The target is a protein-tyrosine-phosphatase from Gammaproteobacteria.

Target sequence: MPSGGHGGRVRNTVSRVFNHILVVCTGNICRSPMAEALLRARLGRRVRQVASAGTGALVGFPADPLAVEVAAEHGLDLSAHRARQVALPLLSSADLILTLDQSHSDWLNRHYPQLRGRVHKLLRWCGNADVQDPYQRPRAAFVQAFTDIEAGVEDWLQRL

Starting nanobody, numbered sequentially along the chain: QVQLQESGGGLVQAGGSLRLSCAASGRGFRISTSGWFRQAPGKEREFVAAIRSVGGLTNYADSVKGRFTISRDNAKNTVYLQMNSLKPEDTAVYYCAAHAELASGEYENYWGQGTQVTVSS

The predicted pose of the binder on its target:
Amino acid sequence: MPSGGHGGRVRNTVSRVFNHILVVCTGNICRSPMAEALLRARLGRRVRQVASAGTGALVGFPADPLAVEVAAEHGLDLSAHRARQVALPLLSSADLILTLDQSHSDWLNRHYPQLRGRVHKLLRWCGNADVQDPYQRPRAAFVQAFTDIEAGVEDWLQRL
Amino acid sequence: QVQLQESGGGLVQAGGSLRLSCAASGRGFRISTSGWFRQAPGKEREFVAAIRSVGGLTNYADSVKGRFTISRDNAKNTVYLQMNSLKPEDTAVYYCAAHAELASGEYENYWGQGTQVTVSS
């Protein structure tokens, strides 16, 4: 059983258990599959579902080989991942939508303004920074993206 | 708009080879990734191979590794799938796919109409 709350913390009057988290990037093969897998691993039973999608996804493609490699070094298996396009049914089922960079947030706010209150950047608590797009870049870019994703996930774990 | 046209399908005996081509045409786009998918009767469409425009990084489904090779000819804006050591299980309609950045900055997926590959035992 969790012990009592931390003193001095002010919480939103609407208290929610996040059941479904959706992670969004552009292609859904590099950043969001790594973030999805990490969130799922770290949250475990604290969340019912973690998924990912892309604003301009490589629909049906597997995760980028470098994303698979980097994730595997951290014990995360991306081999079953298949990219999918953001669509209203998927968005509507999500309690929390986490974006990898500002362009994804802008895209969602433009196409689905009714969901604005659910959309937050993964790095919201890290200066609201962007996770740089490693797509078609060397392995080092994927390592950096994973590092940034890990920092963002750790911060969100403190708030979920 | 991007248009994709596959060619090179047909009937081949098990153990044989085929080379599929996919020519991309149109204006106002830059292809970021090209790929091949296939769909056998009664099955879902499945990934076969992909090649990135920058650096030429390739990716293959486990079922075709070592037998199939994807390649590009940038001058012809054409992607190839060399299929060797064909098996009856490779029988399917093969679709070319491209992920492209448009002049607007948006990304879109494009699919060809498919070409039939039949591998007889």

All structures and binding outcomes here are predictions, with no experimental measurements behind them.

## Step 1: Position 99

Problem: What does replacing the binder's His99 with Thr do to affinity for the target?

Solution: It lowers predicted affinity sharply. His99, in CDR3, hydrogen-bonds to the backbone of target Gly56 and rests against Leu58. Threonine may be too short to do either, though the variant cannot be placed reliably on the target to check.

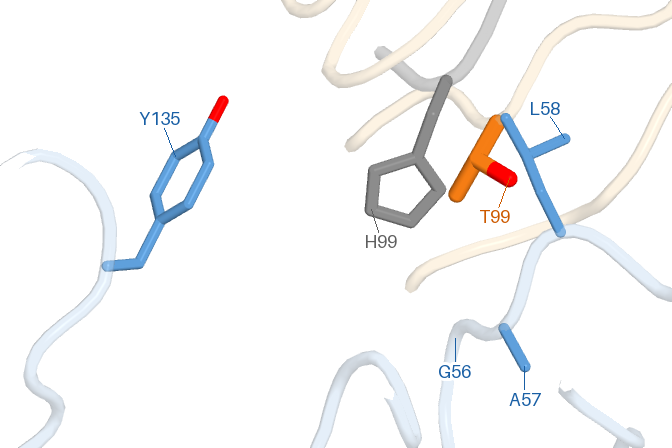
His99 to Thr near target Gly56, Leu58 and Tyr135, with the old side chain gray, the new one orange and the target blue. Each close-up shows one of several predicted models, with close polar atoms joined by dashes; the text follows the consensus of the predictions, so the two can differ.

## Step 2: Positions 34, 52 and 59

Problem: How should a variant with Ser34 to Asp, Arg52 to Ala and Asn59 to Asp rank against the running best?

Solution: Far below it in predicted binding, with no dependable docking position. In CDR2, Arg52 forms a salt bridge with target Asp64 and leans on Gln136, while Asn59 meets Pro65. Ser34, in CDR1, only grazes target Phe61. Removing a positive charge and adding acids may be unwelcome near Asp64, but no single replacement can be blamed.

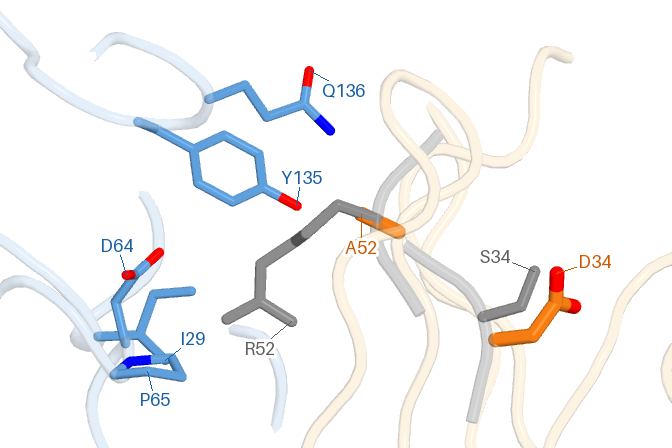
Arg52 to Ala and Ser34 to Asp, with target Asp64, Pro65 and Gln136.

## Step 3: Positions 33, 52 and 54

Problem: Do Thr33 to Lys, Arg52 to Val and Val54 to Ile together damage the interface?

Solution: Yes, predicted binding suffers badly. Thr33, in CDR1, touches target Leu58 and Phe61 and hydrogen-bonds to Tyr135, and Val54, in CDR2, lies against Gln136. Valine at 52 offers target Asp64 no polar partner. With no trustworthy complex, the effects cannot be separated.

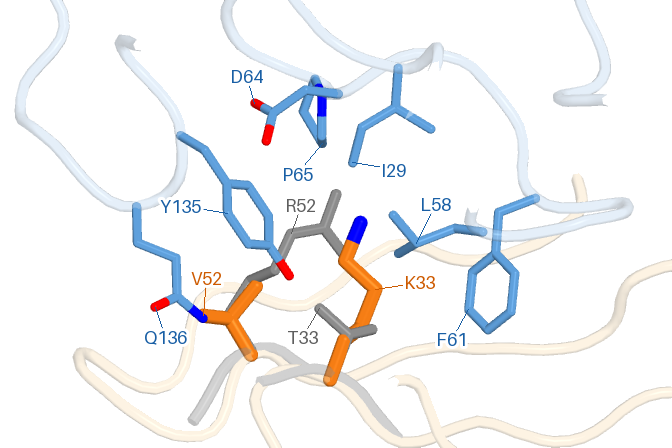
Thr33 to Lys and Arg52 to Val, overlaid on the earlier pose near target Phe61, Asp64 and Tyr135.

## Step 4: Positions 35, 52 and 58

Problem: What do Gly35 to Met, Arg52 to Leu and Thr58 to Val do to affinity?

Solution: They lower predicted affinity greatly, leaving the binding position uncertain. The binder's Gly35 (CDR1) and Thr58 (CDR2) only brush target Phe61 and Pro65, respectively. Methionine may crowd Phe61, and leucine cannot pair with Asp64. Either could contribute.

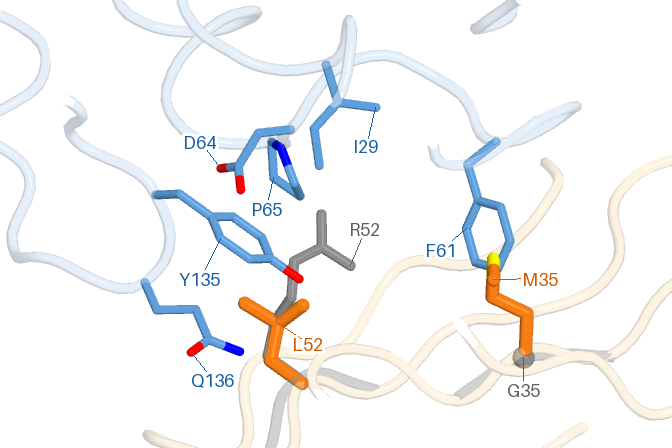
Arg52 to Leu and Gly35 to Met, overlaid on the earlier pose near target Phe61, Asp64 and Gln136.

## Step 5: Positions 50, 53 and 109

Problem: Where does a variant with Ala50 to Tyr, Ser53 to Leu and Asn109 to Trp rank?

Solution: Far below the running best in predicted binding. In CDR2, Ala50 sits against target Phe61 and Ser53 hydrogen-bonds to Gln136. Asn109, in CDR3, bonds to the backbone of target Ala57. Added bulk and lost polar groups are both plausible causes, but no reliable structure emerges to distinguish them.

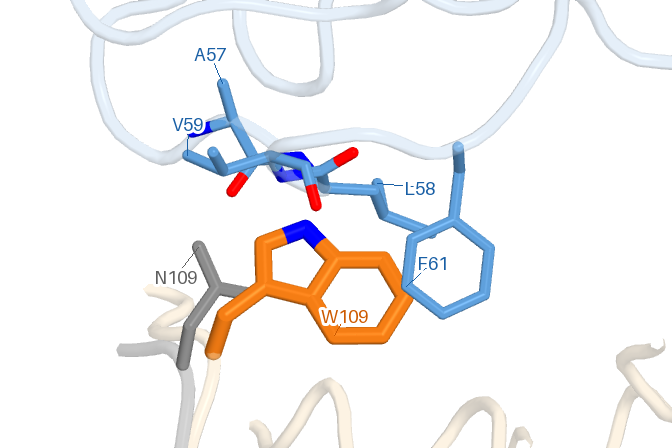
Asn109 to Trp, overlaid on the earlier pose beside target Ala57, Leu58, Val59 and Phe61.

## Step 6: Positions 35, 53 and 107

Problem: Do Gly35 to Arg, Ser53 to Gly and Tyr107 to Arg harm the interface?

Solution: Yes, binding is expected to suffer severely, and the docking becomes unreliable. The binder trades the CDR3 ring that lies against target Thr26 and Gly56 for a flexible, charged chain. It also loses a hydroxyl near target Gln136 and gains bulk beside Phe61. Their shares of the loss are unknown.

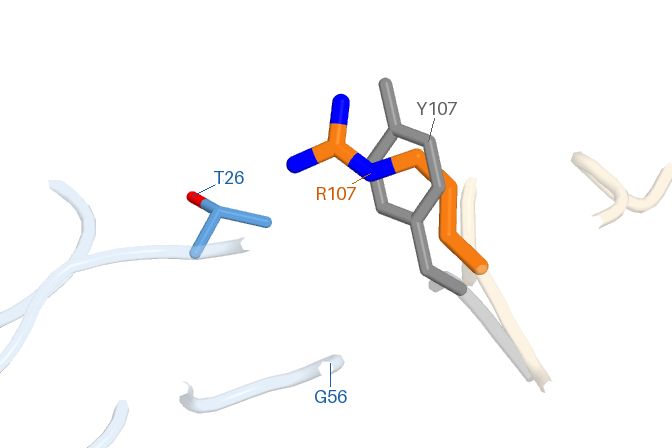
Tyr107 to Arg, overlaid on the earlier pose next to target Thr26 and Gly56.

## Step 7: Position 33

Problem: What does Thr33 to Arg do to affinity?

Solution: It lowers predicted affinity. Arginine keeps contact with target Leu58 and Phe61 and gains a salt bridge to Asp64. However, the hydrogen bond to target Tyr135 disappears, and the binder's Arg52 comes away from Gln136. The new charge pair apparently does not repay those losses.

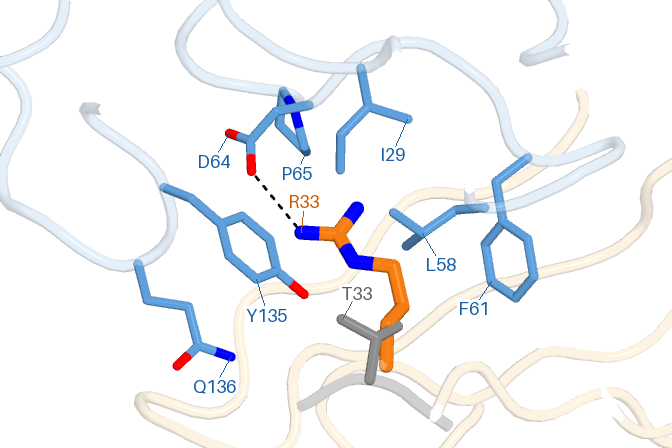
Thr33 to Arg among target Leu58, Phe61, Asp64 and Tyr135.

## Step 8: Position 33

Problem: How does Thr33 to Val rank against the running best?

Solution: Below it in predicted binding. Valine is nearly the same shape as threonine and touches target Leu58, Phe61 and Tyr135, but it cannot hydrogen-bond to Tyr135. That suggests the hydroxyl is useful here.

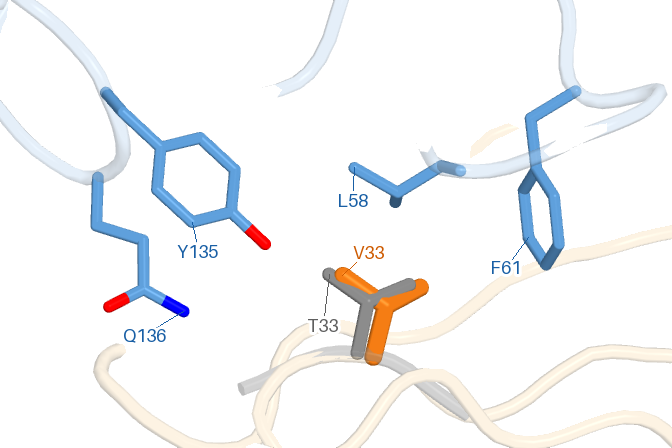
Thr33 to Val beside target Leu58, Phe61 and Tyr135.

## Step 9: Position 32

Problem: Does Ser32 to Gly damage the interface?

Solution: No, it is predicted to benefit binding, and the variant becomes the running best. Ser32, in CDR1, hydrogen-bonds to target Tyr135 and Gln136, whereas glycine only skims them. Its neighbors adjust: Thr33 now bonds to Tyr135 through its backbone instead of its side chain and also bonds to Gln136, while Arg52 reaches the backbone of target Arg137. Binder Tyr107 loses touch with target Thr26. Glycine's flexibility may let the loops settle into a better fit.

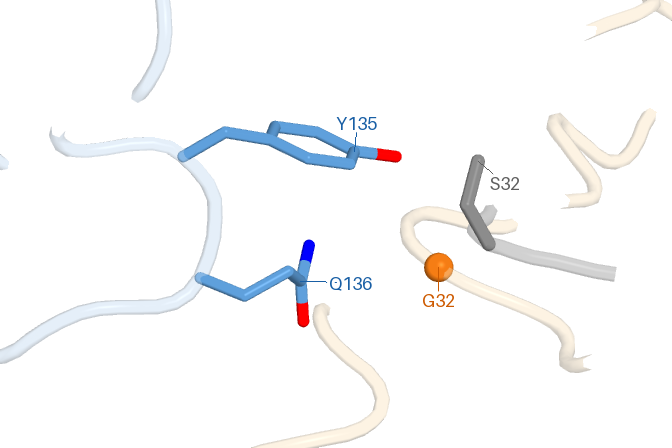
Ser32 to Gly next to target Tyr135 and Gln136.

## Step 10: Position 35

Problem: What does Gly35 to Arg alone do to affinity?

Solution: It lowers predicted affinity steeply, and no credible complex results. Glycine makes only faint contact with target Phe61, but that need not mean there is room to spare. A long, charged side chain probably cannot fit here, which could also explain step 6.

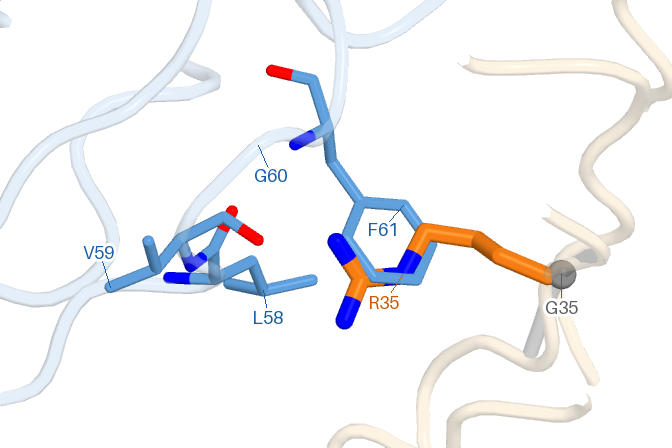
Gly35 to Arg, overlaid on the earlier pose near target Leu58, Gly60 and Phe61.

## Step 11: Positions 33, 100 and 109

Problem: How should a variant with Thr33 to Tyr, Ala100 to Val and Asn109 to Leu be ranked?

Solution: Above the running best in predicted binding, so all three replacements carry forward. Tyr33 gives up threonine's bonds to target Tyr135 and Gln136, but nestles among Ile29, Leu58, Phe61 and Tyr135 and hydrogen-bonds to Asp64. Leu109 loses the bond to target Ala57 and spreads across hydrophobic Leu58, Val59 and Phe61. Position 100, in CDR3, makes no lasting contact before or after.

Elsewhere, binder Tyr107 regains target Thr26, and Ser53 loses its side-chain bond to Gln136. Broader hydrophobic contact plausibly explains the gain, though the credit belongs to the set.

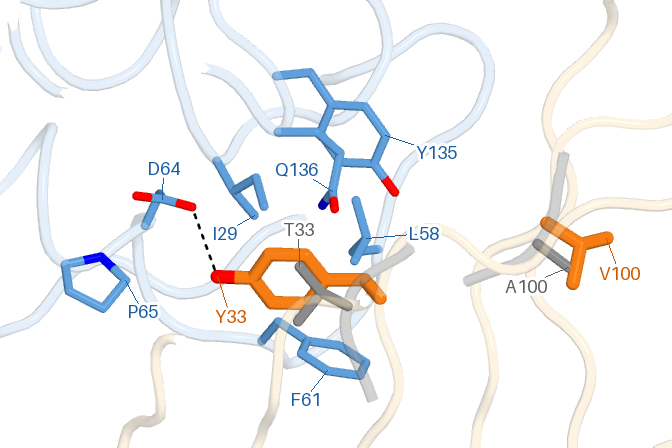
Thr33 to Tyr and Ala100 to Val, with target Ile29, Leu58, Phe61, Asp64 and Tyr135.

## Step 12: Position 57

Problem: Does Leu57 to Thr weaken the interface?

Solution: Yes, predicted binding suffers greatly. Leu57, in CDR2, covers target Pro65 and Leu66 on a helix, while the shorter, more polar threonine reaches only Pro65. The bonds from binder Tyr33 to target Asp64 and from the Ser53 backbone to Gln136 also vanish, so leucine may steady the wider interface.

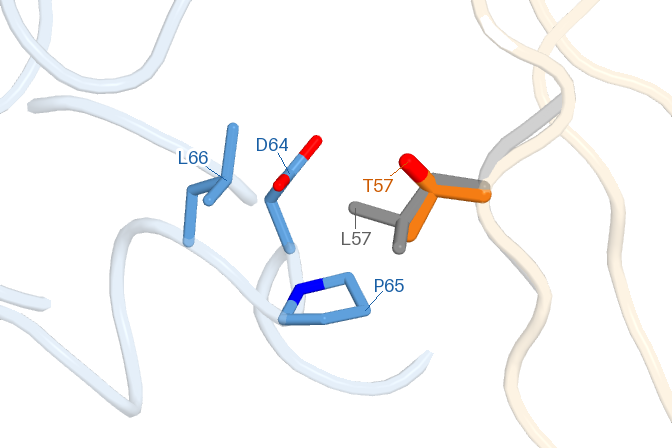
Leu57 to Thr beside target Asp64, Pro65 and Leu66.

## Step 13: Position 52

Problem: What does Arg52 to Asn do to affinity?

Solution: It leaves predicted affinity about unchanged, and Arg52 stays. Asparagine swaps the salt bridge for a hydrogen bond to target Asp64 and touches Pro65 instead of Gln136 and Arg137. Binder Tyr33 shifts its bonding from Asp64 to the backbone of target Pro62 and Ala63, while Ser53 and Val54 lose their backbone bonds to Gln136. Gains and losses seem to balance, so a positive charge appears dispensable here.

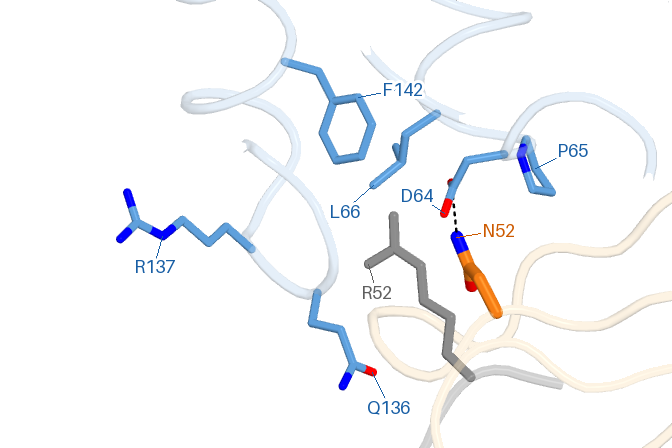
Arg52 to Asn among target Asp64, Pro65, Gln136 and Arg137.

## Step 14: Position 33

Problem: Where does Tyr33 to Leu rank against the running best?

Solution: Far below it in predicted binding. Leucine keeps only target Phe61, losing Ile29, Leu58, Tyr135 and the bond to Asp64. Binder Ser53 and Val54 let go of target Gln136, although His99 now leans on Tyr135. Hydrophobicity alone seems insufficient without tyrosine's broad ring and polar tip.

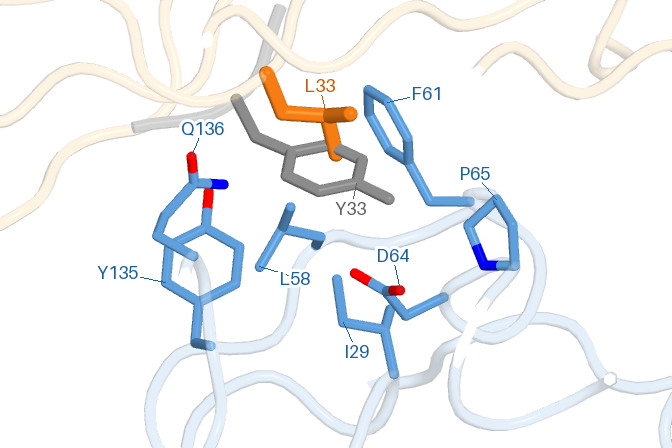
Tyr33 to Leu among target Ile29, Leu58, Phe61, Asp64 and Tyr135.

## Step 15: Positions 32, 35 and 99

Problem: Do Gly32 to Asn, Gly35 to Asn and His99 to Leu damage the interface?

Solution: Yes, modelled binding suffers heavily, with no convincing placement. In the running best, the Gly32 backbone bonds to target Gln136, Gly35 sits close to Phe61, and His99 bonds to Gly56 and Tyr135. Leucine cannot make histidine's bonds, and the asparagines may crowd their sites. Any of them could be responsible.

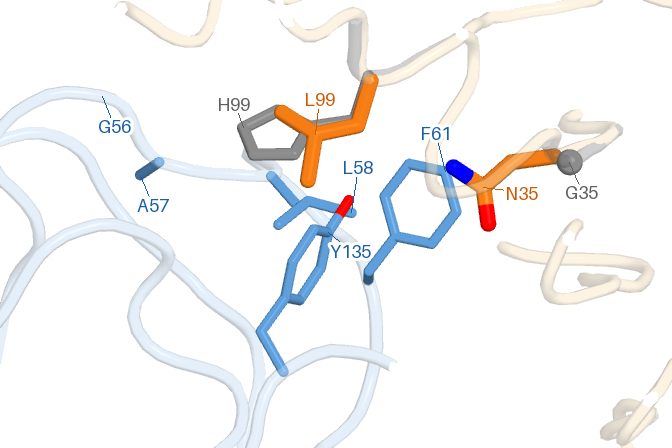
His99 to Leu and Gly35 to Asn, overlaid on the earlier pose near target Gly56, Phe61 and Tyr135.

## Step 16: Position 106

Problem: What does Glu106 to Asp do to affinity?

Solution: Predicted affinity stays about level, and Glu106 is kept. Neither acid holds a steady contact with the target, so shortening this CDR3 side chain probably matters little.

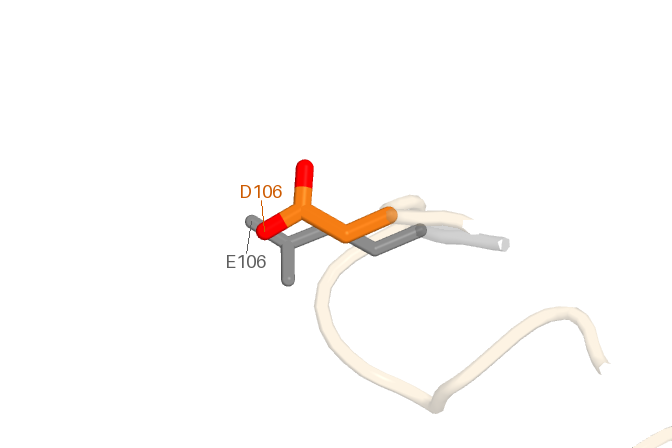
Glu106 to Asp, with no target residue close enough to show.

## What this target wants

The best design overall comes from step 11 and carries Ser32 to Gly, Thr33 to Tyr, Ala100 to Val and Asn109 to Leu. It is predicted to bind far better than the start, with a confidently modelled interface.

Final sequence: QVQLQESGGGLVQAGGSLRLSCAASGRGFRIGYSGWFRQAPGKEREFVAAIRSVGGLTNYADSVKGRFTISRDNAKNTVYLQMNSLKPEDTAVYYCAAHVELASGEYELYWGQGTQVTVSS

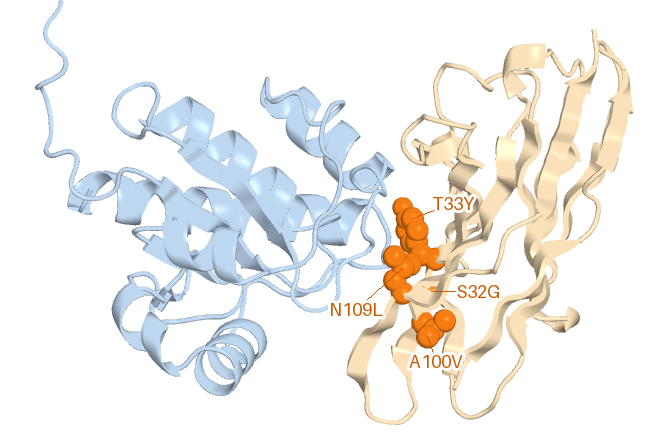
The final complex, with the target pale blue, the binder pale orange and the changed side chains as orange spheres.

The predictions favor a close hydrophobic fit around the target loop bearing Leu58 and Phe61. The binder surrounds Phe61 with framework Phe37 and Phe47, small Ala50 and Ala97, and Leu109. Tyrosine at 33 links this patch to target Tyr135 and Asp64, and leucine at 57 covers Pro65 and Leu66.

Around that core, the predictions favor glycine at 32, histidine at 99, and a polar partner for target Asp64 at 52, where arginine and asparagine serve about equally.

They disfavor arginine or purely aliphatic side chains at 33, threonine at 57 or 99, and bulk at 35. Nonpolar residues at 52 also fare poorly, though they appear only alongside other replacements.